Q: What surface of the target does this nanobody cover?

A: A mostly helical patch, with adjoining loops, on a TonB C-terminal domain-containing protein from Mucilaginibacter. Every structure and outcome here comes from computational prediction, not measurement.

Q: The target sequence is: MRKPLLVLLLLSFVITAKAQQNNKPTDAVPGQSQNTNQETEPEPPGGIDVFMKYMKKLDNRLYNGAQTGKVTLSFVVEKDGSLTGYKIAHSLNNEADGIAIQVVKDYNQKWKPAMKNGQPVSAEYTISAPFGID

The starting nanobody, numbered sequentially along its chain, is: EVQLVESGGGVVQPGGSLRLSCAASGFTISDYLMYWYRQAAGIERELIASIFRSGSTNYVDSVKGRFTISRDNSENTMYLQMNSLRAEDTGLYYCARNDPNPDDEDGLTLYWGQGTLVTVSS

The predicted pose of the binder on its target:
């Protein structure tokens, strides 16, 4: 007793979207998701407030210079939460600049990457590291 | 259990040298920012040298050019080479481990050894 082989091959014509010819648009907007791109910024482990407090206190512990100010540091937070591409965007001096980079590197946990539409993406992140100031 | 044991302290004349050791157990020393502190009688501990996980080093001005921090990851041990010693270098020397903790208010906890005594006298 053989089971019947049911082969349903449906060829559907795909109708190309017709250009809308009219000058009378309808305000009803059916079915199309009104997606805004949901984007989040990268986050350090424990959150930005804990990270900035850690960085401020460790920078000040290590810094021996008399010059006060800020170092502006940028880096890429990769999709896996690793940090790459460190750059000094605003220098204070060689000692402070070096400390700022090493302190961020020493914060030894993976960051939460930026998200775009629920997917991790690489994103540049920029911080200002204070030296002898609030 | 995290343990830090300092050794190599002693009595030395001014201009002399000593090498301190900090043997670590319960953790891998290269995974942490590590410090040397010193404490003279009657004052608070002062940070003098640090070594980052990357191997980069940092020193206070009073020891730059005279002291060298290093580590040997195969022995899980940190060192402080002290040259050109001065009377002002006399004190109790501690190694410390930085423990970054996002749940800590300051994000910083230090684990300490018991110290080793360095006396610089003529």
């Amino acid at each position: 007793m053989r089971k019947p082989l049911l082969v349903l091959l449906l060829l559907s014509f795909v109708i190309t979207a017709k250009a809308q010819q009219n000058n009378k648009p309808t305000d009803a907007v059916p079915g199309q998701s009104q997606n805004t791109n949901q984007e989040t910024e990268p986050e350090p482990p424990g959150g930005i407030d804990v990270f900035m407090k850690y960085m401020k206190k460790l920078d000040n512990r290590l810094y021996n210079g008399a010059q006060t100010g800020k170092v502006t540091l940028s880096f890429v937070v990769e999709k896996d939460g690793s940090l790459t591409g460190y750059k000094i965007a605003h220098s204070l001096n060689n000692e402070a600049d070096g400390i700022a980079i090493q302190v961020v590197k020493d914060y030894n946990q993976k960051w939460k990457p930026a998200m775009k539409n629920g997917q991790p993406v690489s994103a540049e992140y920029t911080i200002s590291a204070p030296f002898g100031i609030d | 259990e995290v343990q830090l044991v300092e050794s190599g302290g002693g009595v030395v004349q001014p201009g002399g040298s000593l090498r301190l050791s900090c043997a670590a157990s319960g953790f891998t020393i290269s995974d942490y920012l590590m410090y040397w502190y010193r404490q003279a009688a009657g004052i608070e501990r002062e940070l003098i040298a640090s070594i980052f996980r990357s191997g980069s080093t940092n020193y206070v001005d009073s020891v730059k050019g005279r002291f060298t921090i290093s580590r040997d990851n195969s022995e899980n041990t940190m060192y402080l080479q002290m040259n050109s010693l001065r009377a002002e270098d006399t004190g109790l020397y501690y190694c410390a481990r930085n423990d970054p903790n996002p749940d800590d208010e300051d994000g910083l906890t230090l684990y300490w050894g018991q110290g080793t005594l360095v006396t610089v006298s003529s």

Each variant is built on the template, the best design so far. Can the N58F variant out-bind it in the predictions?

A: No, it falls short. N58, in the binder's CDR2, hydrogen-bonds to the backbone of target L62. Phenylalanine's side chain cannot make that bond, a plausible cause, though the variant has no reliable pose to inspect.

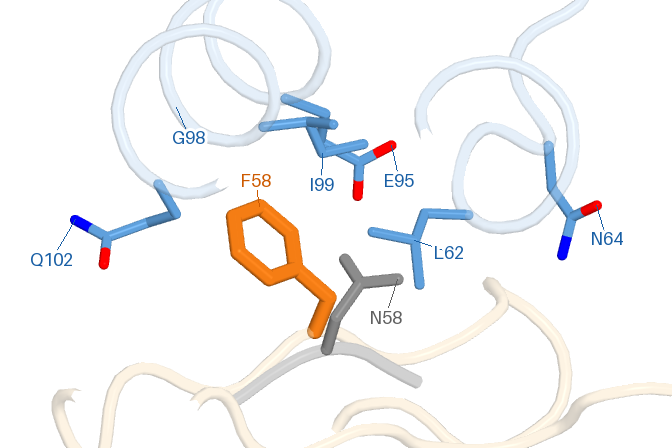
N58F, with the old side chain gray, the new one orange, and target residues including L62, N64 and I99 blue. Throughout, dashed lines are the polar contacts of just the one model drawn; the description keeps to bonds found in a majority of the models.

Q: Up, down, or flat: predicted binding after N98R and P100F?

A: Down, sharply. In CDR3, N98 grazes target Y54 and R61, and P100 grazes that same tyrosine. Arginine might repel target R61, but the variant's placement is uncertain and the swaps cannot be separated.

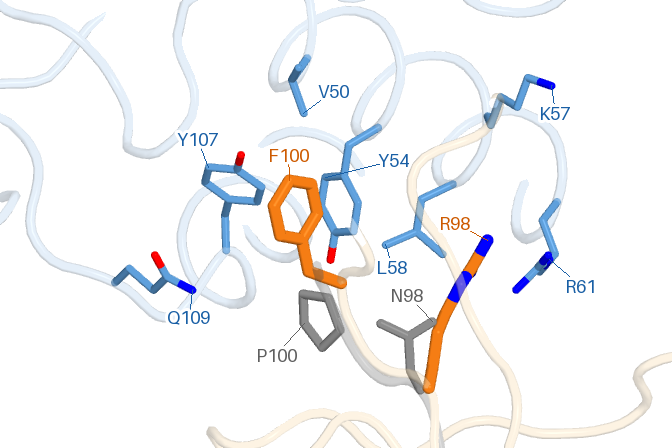
N98R and P100F laid onto the template's pose, near target Y54, R61 and Y107.

Q: Is L33W expected to impair binding?

A: Yes, predicted binding is impaired. L33, in CDR1, rests against target L58. Tryptophan may be too bulky there, although no dependable pose emerges to confirm it.

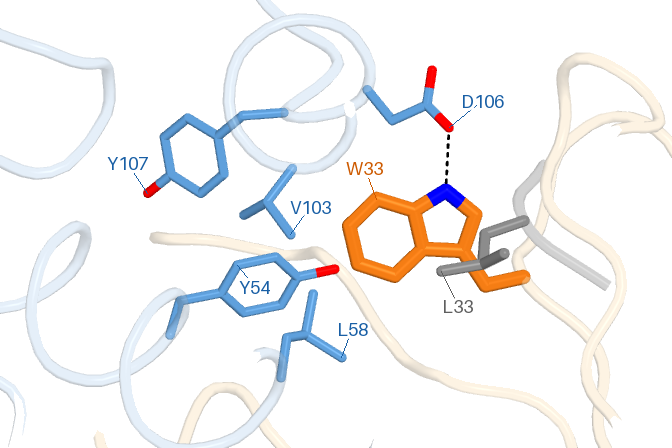
L33W beside target Y54, L58 and D106.

Q: Tell me whether the L108D variant gains or loses predicted affinity.

A: It gains a great deal and becomes the template. The CDR3 leucine lies against target R61, whereas aspartate forms a salt bridge with it. A negative charge probably suits that arginine better than a hydrocarbon does. Binder N98 also gains a hydrogen bond to target Y54.

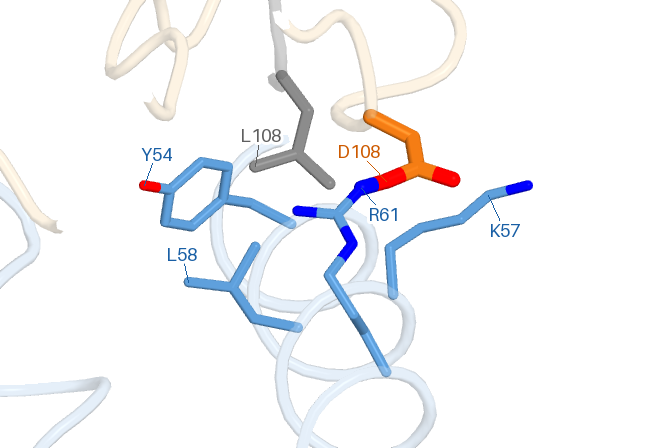
L108D beside target K57 and R61.

Q: Can a variant with N98Q and P100F out-bind this template?

A: Yes, it is predicted to, and both swaps are carried forward. N98 hydrogen-bonds to target Y54 and R61; the longer glutamine keeps the arginine bond and packs against target Y54 and L58. Where proline only brushes target Y54, phenylalanine nestles against target V50, Y54 and Y107. Binder Y37, Y59 and D106 gain contacts, while binder L110 leaves target R61. Fuller hydrophobic packing probably helps, but neither swap earns the credit alone.

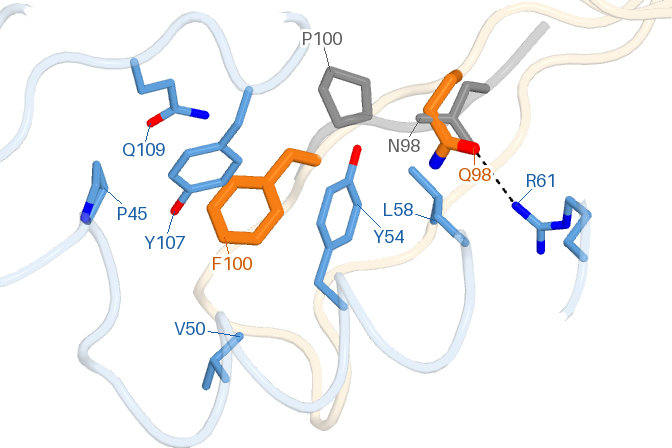
N98Q and P100F among target V50, Y54, L58, R61 and Y107.

Q: Is modelled binding up, down, or flat after D106W in the binder?

A: Down. This CDR3 aspartate touches target K53, bonds backbone to backbone with target Y54 and forms a salt bridge with target K57. Tryptophan instead lies against target V50, Y54 and Y107, and binder Y35 loses its hydrogen bond to target R61. The new packing apparently cannot repay the lost polar contacts.

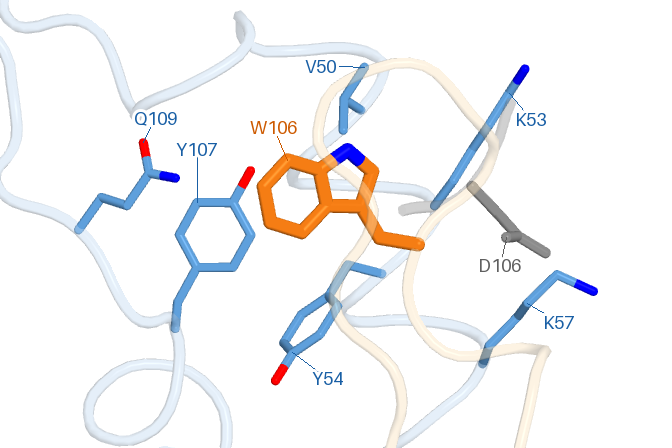
Binder D106W with target V50, K53, Y54, K57 and Y107.

Q: Does F100W impair predicted binding?

A: Yes, it does. Both rings meet target V50, Y54 and Y107, but with tryptophan, binder D106 loses its contacts with target K53 and Y54, and binder Y35 its bond to target R61. The larger ring seems to unsettle the surrounding interface.

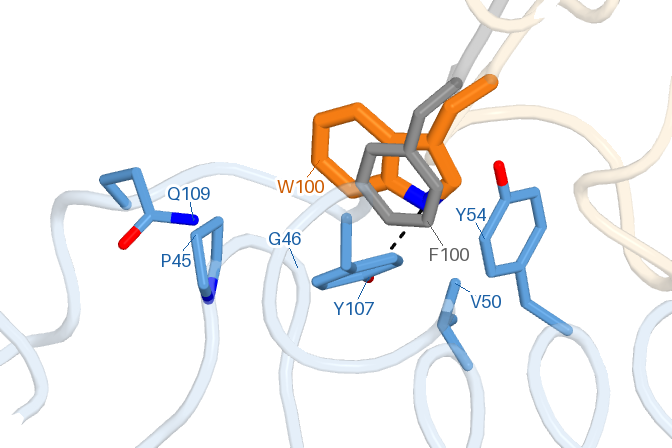
F100W beside target V50, Y54 and Y107.

Q: With R53E and N58Y together, is affinity expected to rise or fall?

A: It is expected to fall. In CDR2, R53 bonds to the backbone of target K105 and rests on target D106 and N108. Glutamate keeps only the contact with target D106, bringing like charges together. Tyrosine trades N58's bond to target L62 for packing on target E95 and I99. Either swap could be responsible.

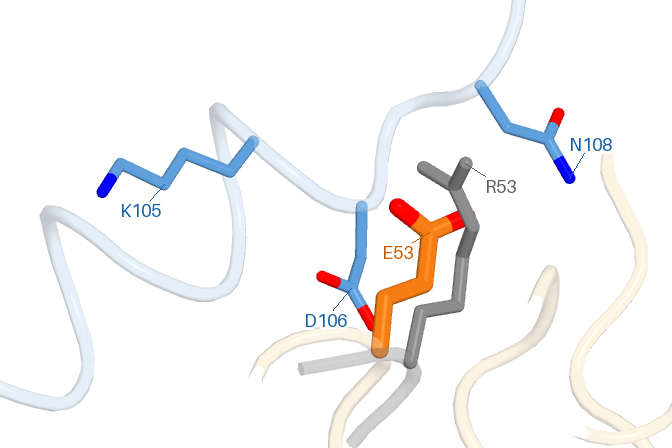
R53E beside target K105, D106 and N108.

Q: Can the variant with F100P and T109H out-bind the template?

A: No, it is predicted to fall far short. Proline gives up the packing on target V50, Y54 and Y107, and binder D106 loses its hold too. Binder position 109 makes no consistent contact with either side chain, so the missing ring is the likelier cause, though it is not isolated.

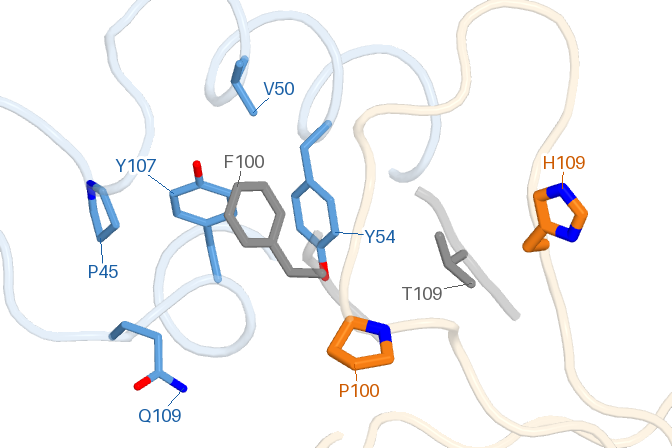
F100P and T109H, with target V50, Y54 and Y107.

Q: Up, down, or flat: computed binding after L33I?

A: Down. In this template, L33's backbone hydrogen-bonds to target D106. Isoleucine instead presses on target L58 and D106, the binder shifts, and hydrogen bonds to target R61, L62 and N64 disappear. Branching nearer the backbone may fit poorly here.

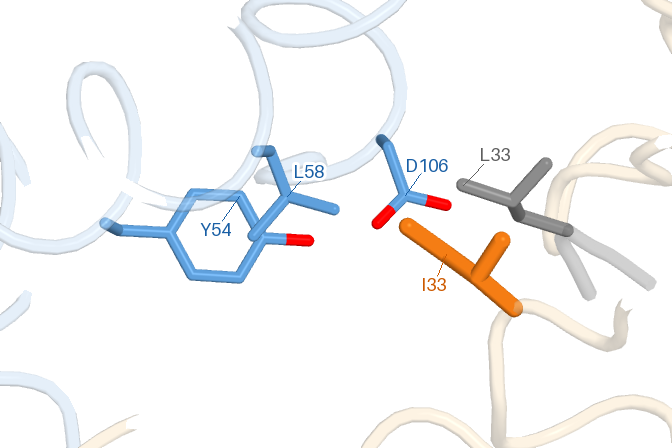
L33I near target Y54, L58 and D106.

Q: Does D99N impair binding in the model?

A: Yes, modelled binding is impaired. This CDR3 aspartate only skims target Y54, and asparagine has no lasting contact. The contacts do not explain the loss.

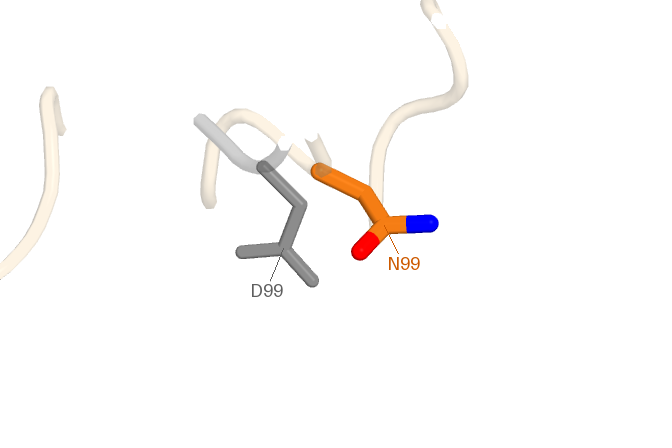
D99N, with no target residue close enough to draw.

Q: Tell me whether L33F with S54N gains or loses predicted affinity.

A: It loses heavily. Phenylalanine leans on target L58 and D106 in place of leucine's backbone bond. In CDR2, S54's hydrogen bond to target Q102 gives way to glancing contact. Binder R53 gains interactions, but bonds to target R61 and L62 vanish. Added bulk at either site may be to blame.

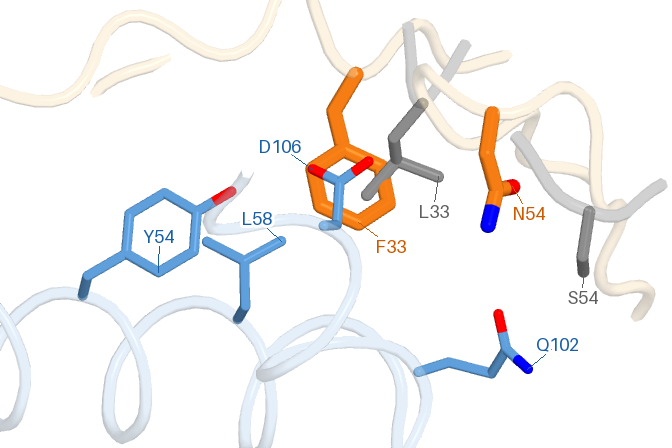
L33F and S54N near target L58, Q102 and D106.

Q: Can Q98G out-bind the template in the predictions?

A: No, it falls far short. Glycine has no side chain to reach target Y54, L58 or R61, and binder Y37 and D106 also lose contacts. Glutamine appears to support the interface around it.

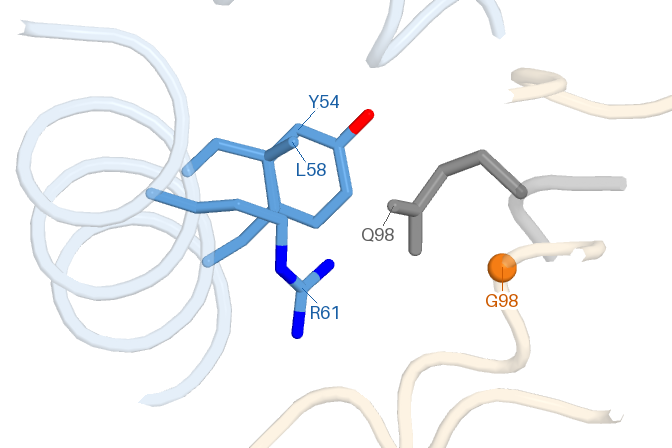
Q98G beside target Y54, L58 and R61.

Q: Is expected binding up, down, or flat after Y32D?

A: Far down. Y32, in CDR1, hardly reaches target D106, and aspartate makes no stable contact. Elsewhere, contacts with target Y54, R61 and N64 are lost as others form. Repulsion from target D106 is possible, but the direct contacts do not explain so large a drop.

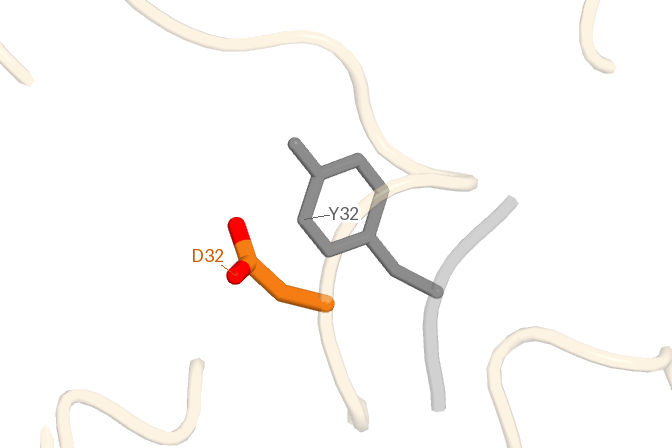
Y32D, with no target residue within drawing range.

Q: Is Q98T predicted to impair binding?

A: Yes, severely. Threonine loses glutamine's packing and only brushes target R61, probably because it is too short. Hydrogen bonds from binder Y37, S54 and Y59 also go, despite new contacts elsewhere.

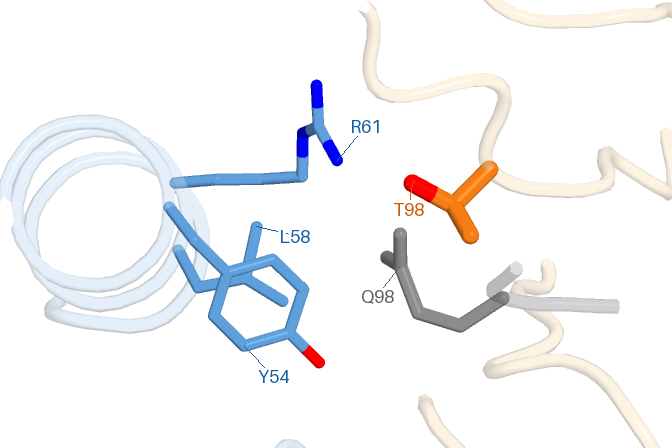
Q98T with target Y54, L58 and R61.

Q: Does Y32R gain or lose affinity?

A: Neither; predicted affinity is about unchanged, and the template stays. Arginine, like tyrosine, just grazes target D106. The position may accept a large side chain more readily than a short acidic one.

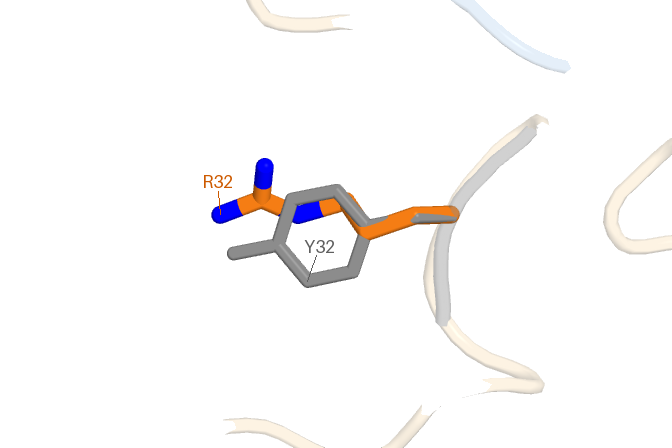
Y32R, with no target residue near enough to show.

Q: Can Q98D out-bind the template?

A: No, it is predicted to fall short. Aspartate forms a salt bridge with target R61 but gives up glutamine's packing on target Y54 and L58. The binder shifts, and its Y37, Y59 and F100 lose contacts while others form. Charge alone apparently cannot replace glutamine's reach.

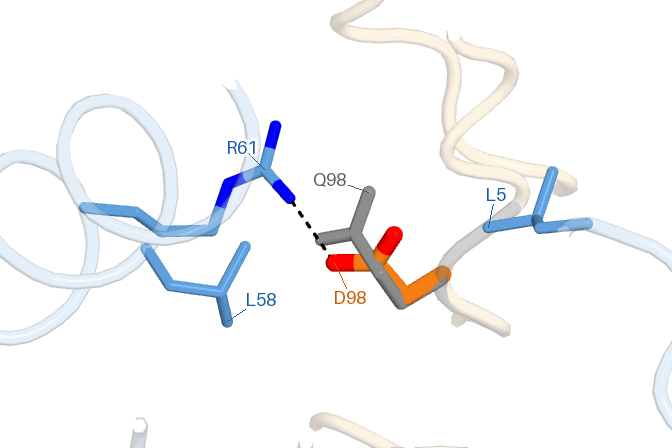
Q98D, with the old binder laid onto the new pose, near target L58 and R61.

Q: Which design comes out best overall?

A: The one carrying L108D, N98Q and P100F, with a confidently modelled interface and far better predicted binding than the start. Its sequence is: EVQLVESGGGVVQPGGSLRLSCAASGFTISDYLMYWYRQAAGIERELIASIFRSGSTNYVDSVKGRFTISRDNSENTMYLQMNSLRAEDTGLYYCARQDFNPDDEDGDTLYWGQGTLVTVSS

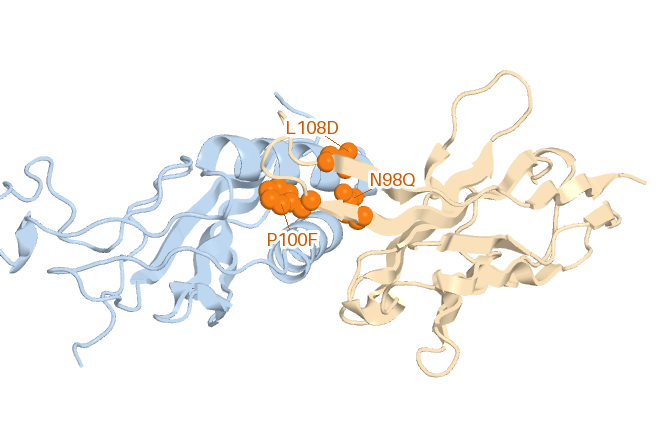
The whole final complex, target pale blue and binder pale orange, with the side chains that differ from the start as orange spheres.

Q: What does this target want from a binder?

A: The predictions favor a CDR3 that combines acidic groups with fitted packing. Aspartates at binder positions 106 and 108 pair with target K57, the latter also with target R61. Glutamine at binder 98 spans target Y54, L58 and R61, and phenylalanine at binder 100 covers target V50, Y54 and Y107.

Around that core, they favor keeping the binder's L33 and its hydrogen-bonding N58. Binder Y35, Y37, R53 and S54 supply further hydrogen bonds, and binder L47 and F52 cover target L62, though none of these is swapped alone.

On the binder, the predictions disfavor bulkier or beta-branched residues at 33, tryptophan at 100 or 106, glycine, threonine or aspartate at 98, aspartate at 32 and asparagine at 99. They tend to reward a new contact when the surrounding hydrogen bonds and salt bridges survive it.